# A minibinder for the galactitol-specific IIB component

The target is the galactitol-specific IIB component of a Bacillota phosphotransferase system, the machinery bacteria use to import and phosphorylate sugars and sugar alcohols.

Target sequence: MGKVKIMCVCGTGIATSTVVHNGVANMCKKNNIEYEIIQCKSLEVKSKLNTFSPDLIVSTTTISTTTTIPIISGIAFLSGVGLEKVEEQIITALKQTLGVI

Starting binder, 83 residues: SKEKILEKINKILQEAEEEIDDEEEFDRLASLAIEVIEAIRNGEDGEEPLDALRDFLEDTDDPAVRGIVKKLIPIVKKAIEEN

Here is the predicted structure of the unmutated complex.
Amino acid sequence: MGKVKIMCVCGTGIATSTVVHNGVANMCKKNNIEYEIIQCKSLEVKSKLNTFSPDLIVSTTTISTTTTIPIISGIAFLSGVGLEKVEEQIITALKQTLGVI
Amino acid sequence: SKEKILEKINKILQEAEEEIDDEEEFDRLASLAIEVIEAIRNGEDGEEPLDALRDFLEDTDDPAVRGIVKKLIPIVKKAIEEN
Repeated sequence: MGKVKIMCVCGTGIATSTVVHNGVANMCKKNNIEYEIIQCKSLEVKSKLNTFSPDLIVSTTTISTTTTIPIISGIAFLSGVGLEKVEEQIITALKQTLGVI
Repeated sequence: SKEKILEKINKILQEAEEEIDDEEEFDRLASLAIEVIEAIRNGEDGEEPLDALRDFLEDTDDPAVRGIVKKLIPIVKKAIEEN
């Protein structure tokens, strides 16, 4: 699996966006996944889909923009509950988007 | 048990994600929830996060935020009593 692009859609809170970003980054490092992560607000999603072209979205807010890109909830990174399950979901979604499975 | 309390908080955060449209309000809630979760995991006194949740309930007019905070407060109180 080549370098992946992940878009984290979080609110404006520095603490929550940092927690989600670090959780996704640590999961990628642990699994030897080369990655690029951006953070954006829900209002920026449509524009960022065009300019960043993410392989996956991890979000803690409702995204109203229609997209074929998989969206996975980042709440487990905030709560620490179900981290193994969400990490498996992320890896599966990346493999499907990149055509590995 | 700590795990059951944490699972309840996780479900409430999932509800908040779906129900709260105001990103700033969600971030304030989630930051307090993270403080509560860490206090529970570390066996620490949760009275400061509980007081902050009560203050937040007084300060917000958003019905979705108020509904979520009202669900969190008794769970945090139970965690403090069980600590």

The site takes in the target's C10–G13 loop, the helix that follows it, a threonine-rich loop at T60–T62 and the stretch from S73 to V81. The binder faces it with helices 1 and 2.

All structures and binding effects here come from computational prediction, with nothing measured in a lab. Each variant adds binder mutations to the incumbent, the best design up to that point.

## Along helix 2

Is S31->Y + I34->Q an upgrade?

Prediction: No, a major downgrade, with no reliable bound structure. In the starting design, S31 grazes target A15 and T16, while I34 packs against target L78. Polar glutamine may be a poor partner for that leucine, though the bulky tyrosine could contribute too.

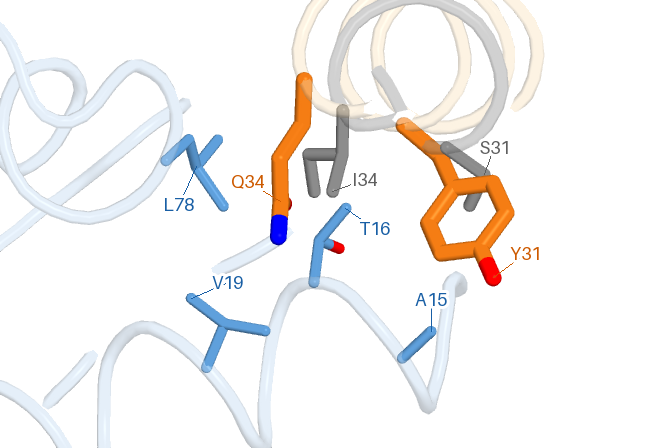
S31->Y + I34->Q near target A15, T16, V19 and L78, with old side chains gray, new ones orange and target residues blue. Each close-up shows one of several predicted models, with close polar atoms joined by dashes; the text counts only contacts that most of the models share.

Any binding penalty from F26->M + I34->N?

Prediction: Yes, a heavy one, and the model cannot place the binder confidently. F26 normally rests on target T60 and L78, so both mutations alter that leucine's partners. As in the previous variant, an amide replaces the hydrophobic I34, which makes that position a suspect.

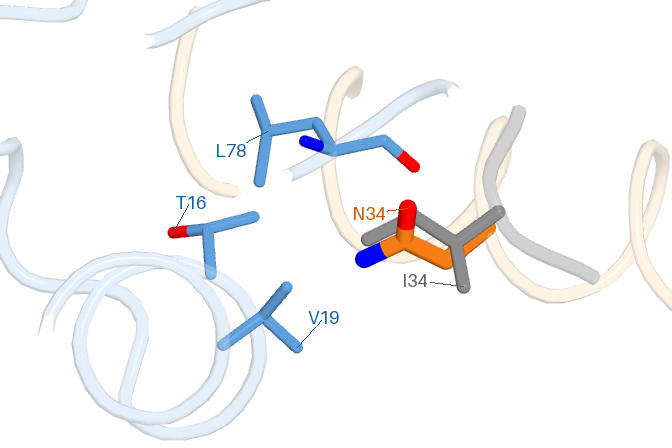
I34->N, overlaid on the incumbent's pose, near target T16, V19 and L78.

Assume E23->N + D27->E were introduced. Is binding predicted to drop?

Prediction: Yes, steeply, leaving no dependable pose. The incumbent's E23 hydrogen-bonds to target S42, and D27 bonds to target T16 and the backbone of T12 and G13. Backbone NH groups in such loops often cradle a negative charge. Removing one carboxylate and extending the other could spoil that fit.

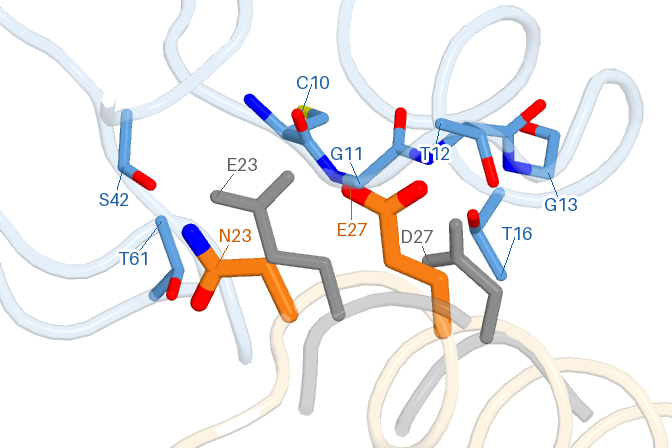
E23->N + D27->E, overlaid on the incumbent's pose, near target C10–G13, T16 and S42.

Does D27->E + D55->R reduce binding?

Prediction: Yes, sharply, and again the pose is uncertain. D55, on helix 3, has no lasting contact with the target, so suspicion falls on D27->E. Glutamate keeps the charge but may be too long for the loop.

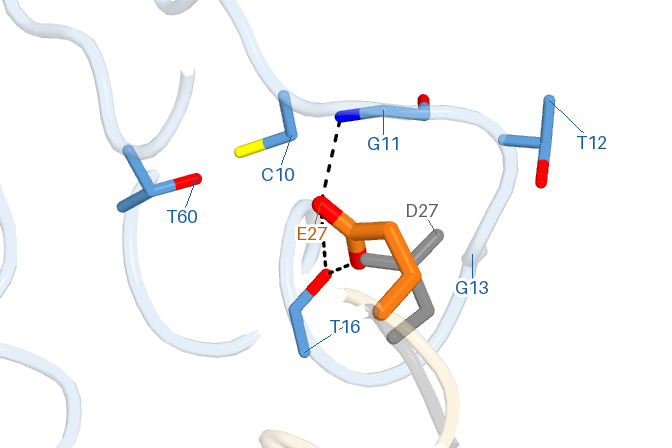
D27->E beside target C10–G13, T16 and T60.

## Along helix 1

Does E7->V + N10->L weaken the interaction?

Prediction: Yes, severely, and no convincing complex emerges. E7 only brushes target V81, but N10 packs on target S79 and V81 and hydrogen-bonds to the serine. Leucine cannot make that bond, a plausible cause, although the mutations are not tested separately.

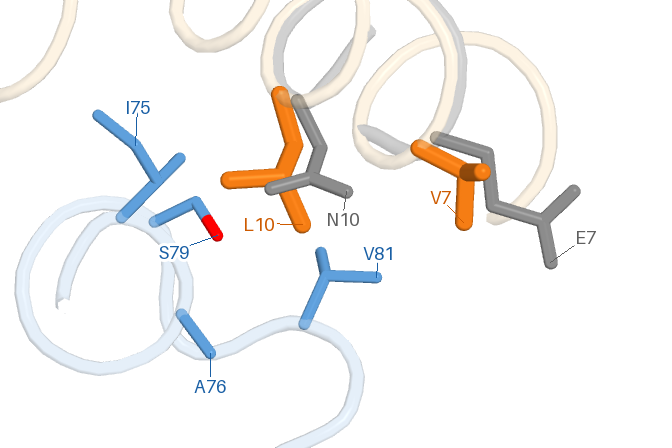
E7->V + N10->L, overlaid on the incumbent's pose, near target I75, A76, S79 and V81.

If the incumbent acquires N10->H, which direction would binding move?

Prediction: Upward, most likely. Histidine retains the hydrogen bond to target S79 and the packing on S79 and V81, while also reaching target I75 and A76. Its ring seems to offer more surface without sacrificing polarity. This variant becomes the incumbent.

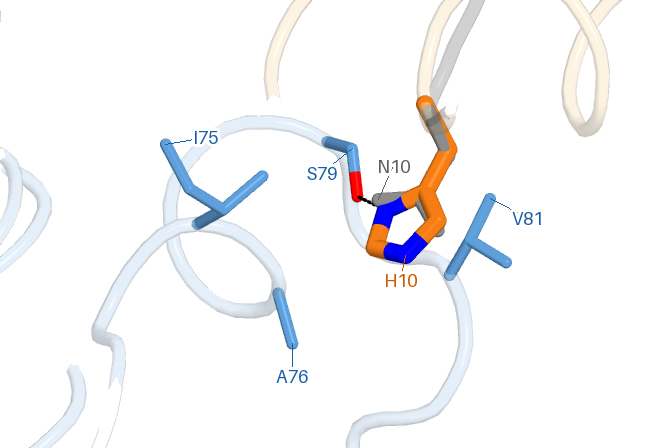
N10->H beside target I75, A76, S79 and V81.

Is Q14->M + E17->T an upgrade?

Prediction: No, more of a sidegrade. M14 keeps glutamine's contact with target I75 and adds S73. T17 still packs on target T60 and I75, but trades glutamate's hydrogen bond to S73 for one from its own backbone to target T62. Binder F26 also leaves target L78. Gains and losses may cancel, and the incumbent stays.

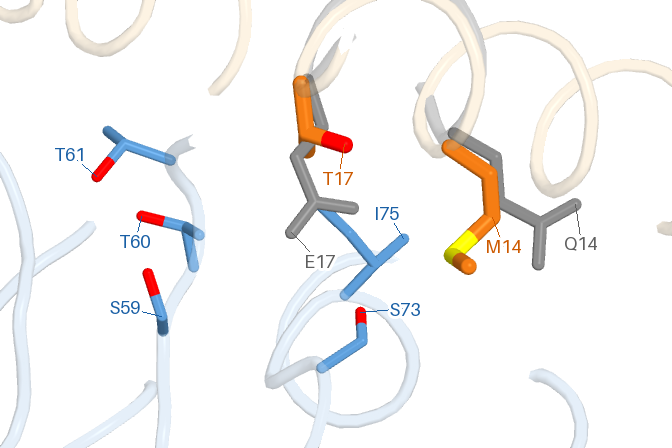
Q14->M + E17->T near target T60, T61, S73 and I75.

Any binding penalty from L13->V + E17->N?

Prediction: Yes, a large one. Both positions still touch target I75, but N17 gives up the S73 bond and the packing on T60, bonding to the T60 backbone instead. Binder H10 loses target A76, while E23 gains a bond to target T61. The previous variant tolerates losing the S73 bond, so thinner packing from the shorter side chains may matter more.

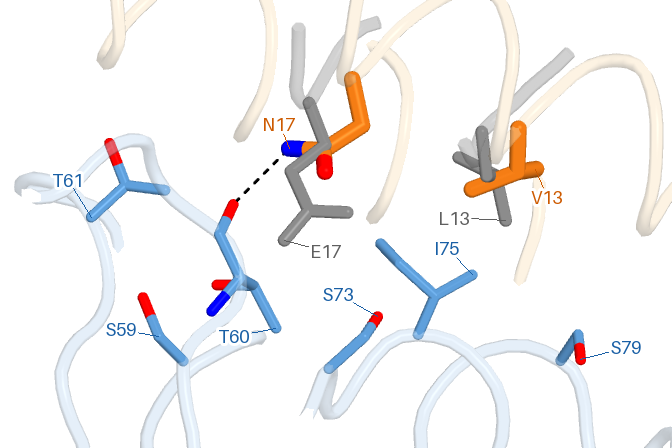
L13->V + E17->N near target T60, S73, I75 and S79.

## Around the rim and across the middle

Assume E18->Q + E23->L were introduced. Is binding predicted to drop?

Prediction: Yes, substantially. Position 18 loses only a glancing contact with target T62. L23 packs on target G11 and T12 but cannot reproduce glutamate's hydrogen bonds to S42. Binder D27 also loses its bond to target T16, and F26 leaves target L78. Hydrophobic contact appears a poor substitute for this polar network.

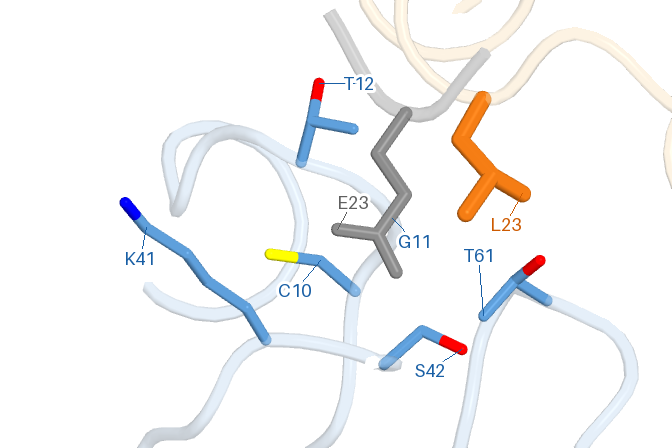
E23->L near target G11, T12, K41, S42 and T61.

Does E17->V + I37->E reduce binding?

Prediction: Yes, greatly. V17 behaves much like the tolerated threonine, packing on target T60, T61 and I75 and bonding through its backbone to T62, without the S73 bond. E37 meets target S79 just as isoleucine does. The contacts don't explain the size of the drop, though placing a charge at position 37 may be costly.

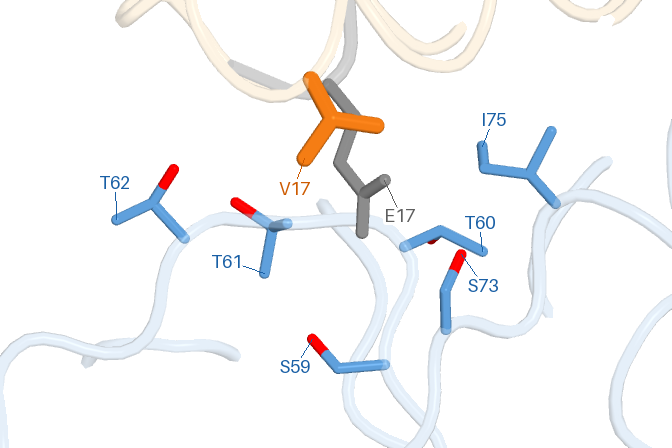
E17->V near target T60–T62, S73 and I75.

Does F26->K weaken the interaction?

Prediction: Yes, drastically, with no trustworthy pose remaining. This lone mutation replaces the ring against target T60 and L78 with a charged chain. The likely problem is burying lysine where the target offers no nearby acidic partner.

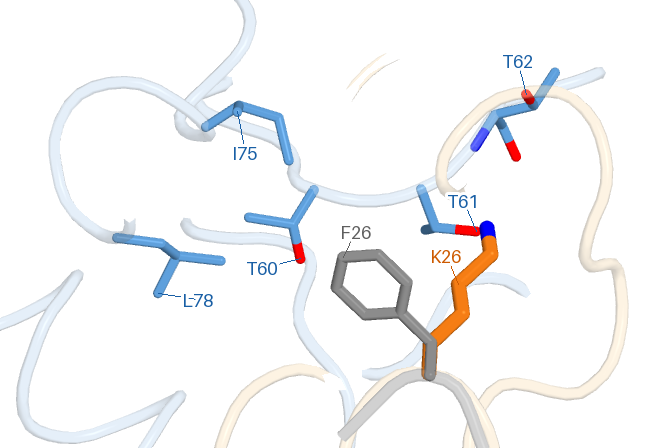
F26->K, overlaid on the incumbent's pose, near target T60, I75 and L78.

If the incumbent acquires S31->Y + R41->K, which direction would binding move?

Prediction: Downward, most likely. Y31 packs on target A15, where serine makes only light contact. However, R41's hydrogen bonds to the backbone of target S79 and G80 disappear, and lysine scarcely reaches them. Arginine's longer, forked side chain probably suits those backbone oxygens better. Y31 does permit a bound pose here, hinting that I34->Q was the bigger problem earlier.

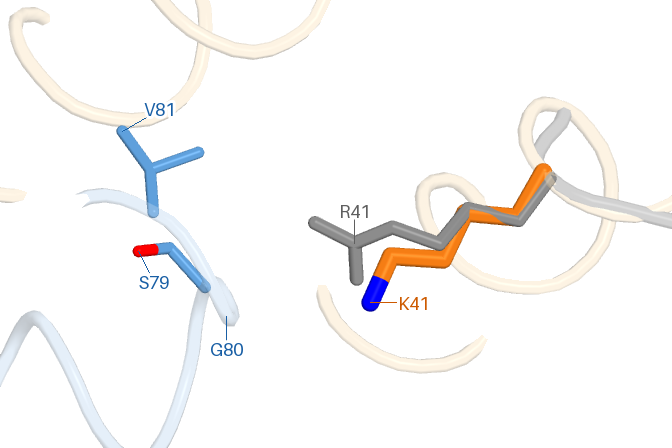
R41->K beside target S79, G80 and V81.

Is L6->P + I37->F an upgrade?

Prediction: No, a downgrade. P6 skims target V81 as leucine does, and F37 keeps the contact with target S79. Elsewhere, binder R41 loses its bond to target G80, and the E17 backbone gains one to target T62. Proline may distort helix 1, or phenylalanine may crowd the rim.

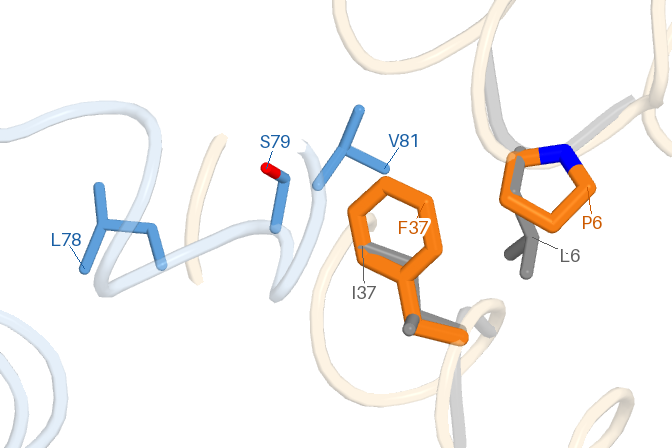
L6->P + I37->F near target L78, S79 and V81.

## Helix 2 and the target's loops

Any binding penalty from F26->M + I37->V?

Prediction: None; it's a bonus. M26 only grazes target T60 and I75, giving up phenylalanine's packing on T60 and L78, while V37 stays on target S79. Binder E23 gains packing on target S42 and T61, and S31 bonds to target T16, although D27 packs less against target G13.

Slimmer hydrophobic side chains may let helix 2 settle differently, but neither mutation can take sole credit. Methionine's presence here also points toward I34->N as the trouble in their earlier pairing. Both mutations enter the incumbent.

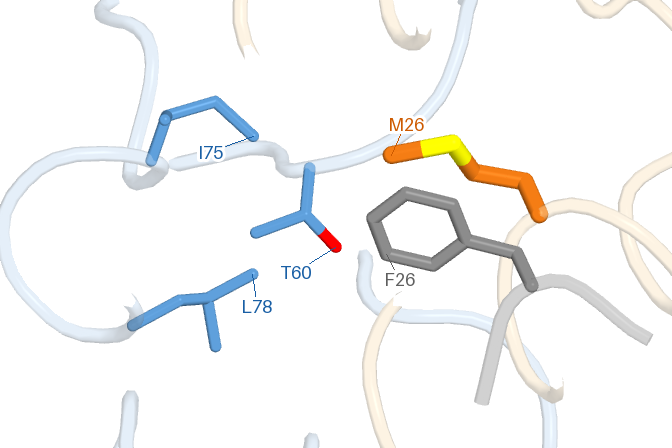
F26->M near target T60, I75 and L78.

Assume E23->I + D27->N were introduced. Is binding predicted to drop?

Prediction: Yes, very far, with no credible placement of the binder. Isoleucine cannot supply E23's hydrogen bonds to target S42. Asparagine matches D27 in size but brings no charge to target G13 and T16. Removing both acids probably strips this region of its anchors.

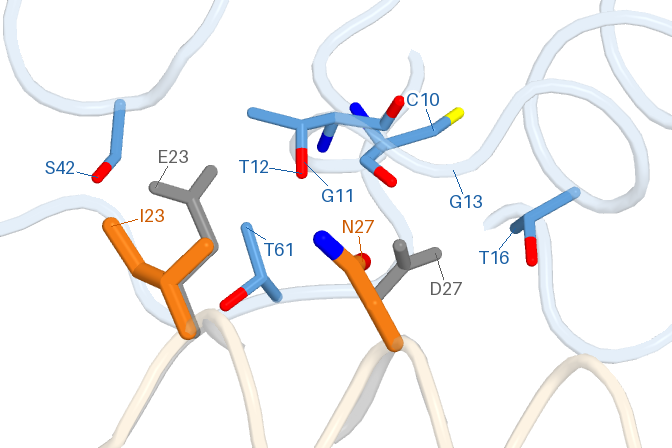
E23->I + D27->N, overlaid on the incumbent's pose, near target C10–G13, T16 and S42.

Does E23->D + E58->R reduce binding?

Prediction: Yes, it reduces it. D23 hydrogen-bonds to target S42 and T61, but loses glutamate's packing and its bond to the S42 backbone. Binder I34 also slips off target A15. Position 58 stays clear of the target, so aspartate's shorter reach is the likelier cause.

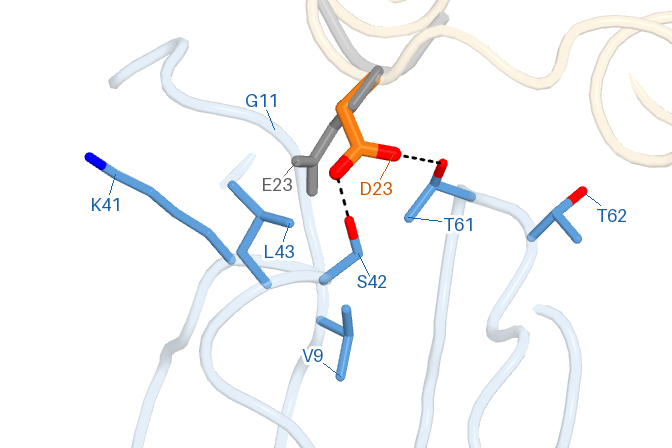
E23->D near target G11, K41, S42 and T61.

Does A30->Y + E47->R weaken the interaction?

Prediction: No, the interaction tightens. A30 hardly reaches target T16 and L78, whereas Y30 packs against T16, T60, I75 and L78 and hydrogen-bonds to the T60 backbone. Binder E17 and M26 gain contact with target T61, and D27 with target T12, while E23 loses some packing and S31 its bond to target T16.

Position 47 makes no steady target contact before or after. Tyrosine filling an underused hollow is therefore the probable explanation, although it is never tested alone. Both mutations are kept.

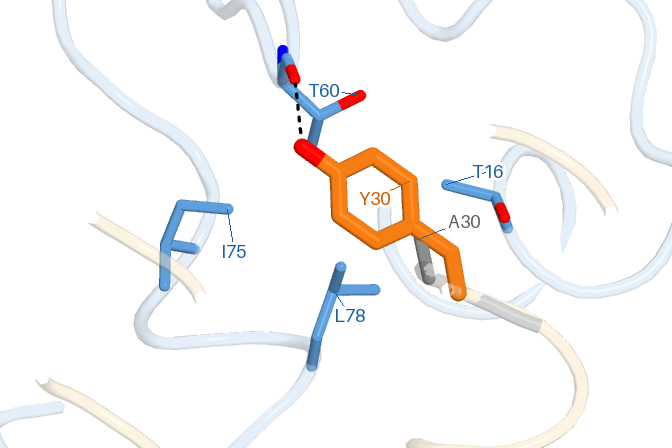
A30->Y among target T16, T60, I75 and L78.

## The assembled interface

The best design overall carries N10->H + F26->M + A30->Y + I37->V + E47->R. It is predicted to bind far better than the starting design, with a confidently modelled interface.

Final sequence: SKEKILEKIHKILQEAEEEIDDEEEMDRLYSLAIEVVEAIRNGEDGREPLDALRDFLEDTDDPAVRGIVKKLIPIVKKAIEEN

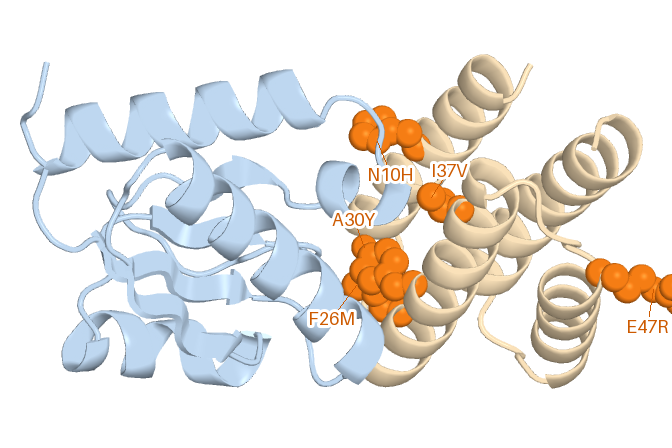
The final complex, with the target pale blue, the binder pale orange and side chains that differ from the start shown as orange spheres.

## What this target wants

The predictions favor a hydrophobic center with well-placed polar groups. On helix 2, binder Y30 spans target T16, T60, I75 and L78 while bonding to the T60 backbone. I34 covers target A15, V19 and L78, with uncharged M26 against target T61 and compact V37 against target S79.

On helix 1, they favor histidine at position 10, combining packing with a bond to target S79, and leucine at 13 against target I75. E17 links target T60–T62 with S73 and I75, though threonine is tolerated there alongside M14.

At the target's T12–G13 loop, the preferred residue is aspartate at binder position 27, apparently for both its charge and its length. E23 and R41 are not among the final design's main contacts, but every variant replacing either fares worse, so both seem worth keeping.

The predictions argue most directly against lysine at 26. With less certainty, because the mutations come in pairs, they also discourage amides at 34, leucine at 10, charge or bulk at 37, and proline in helix 1.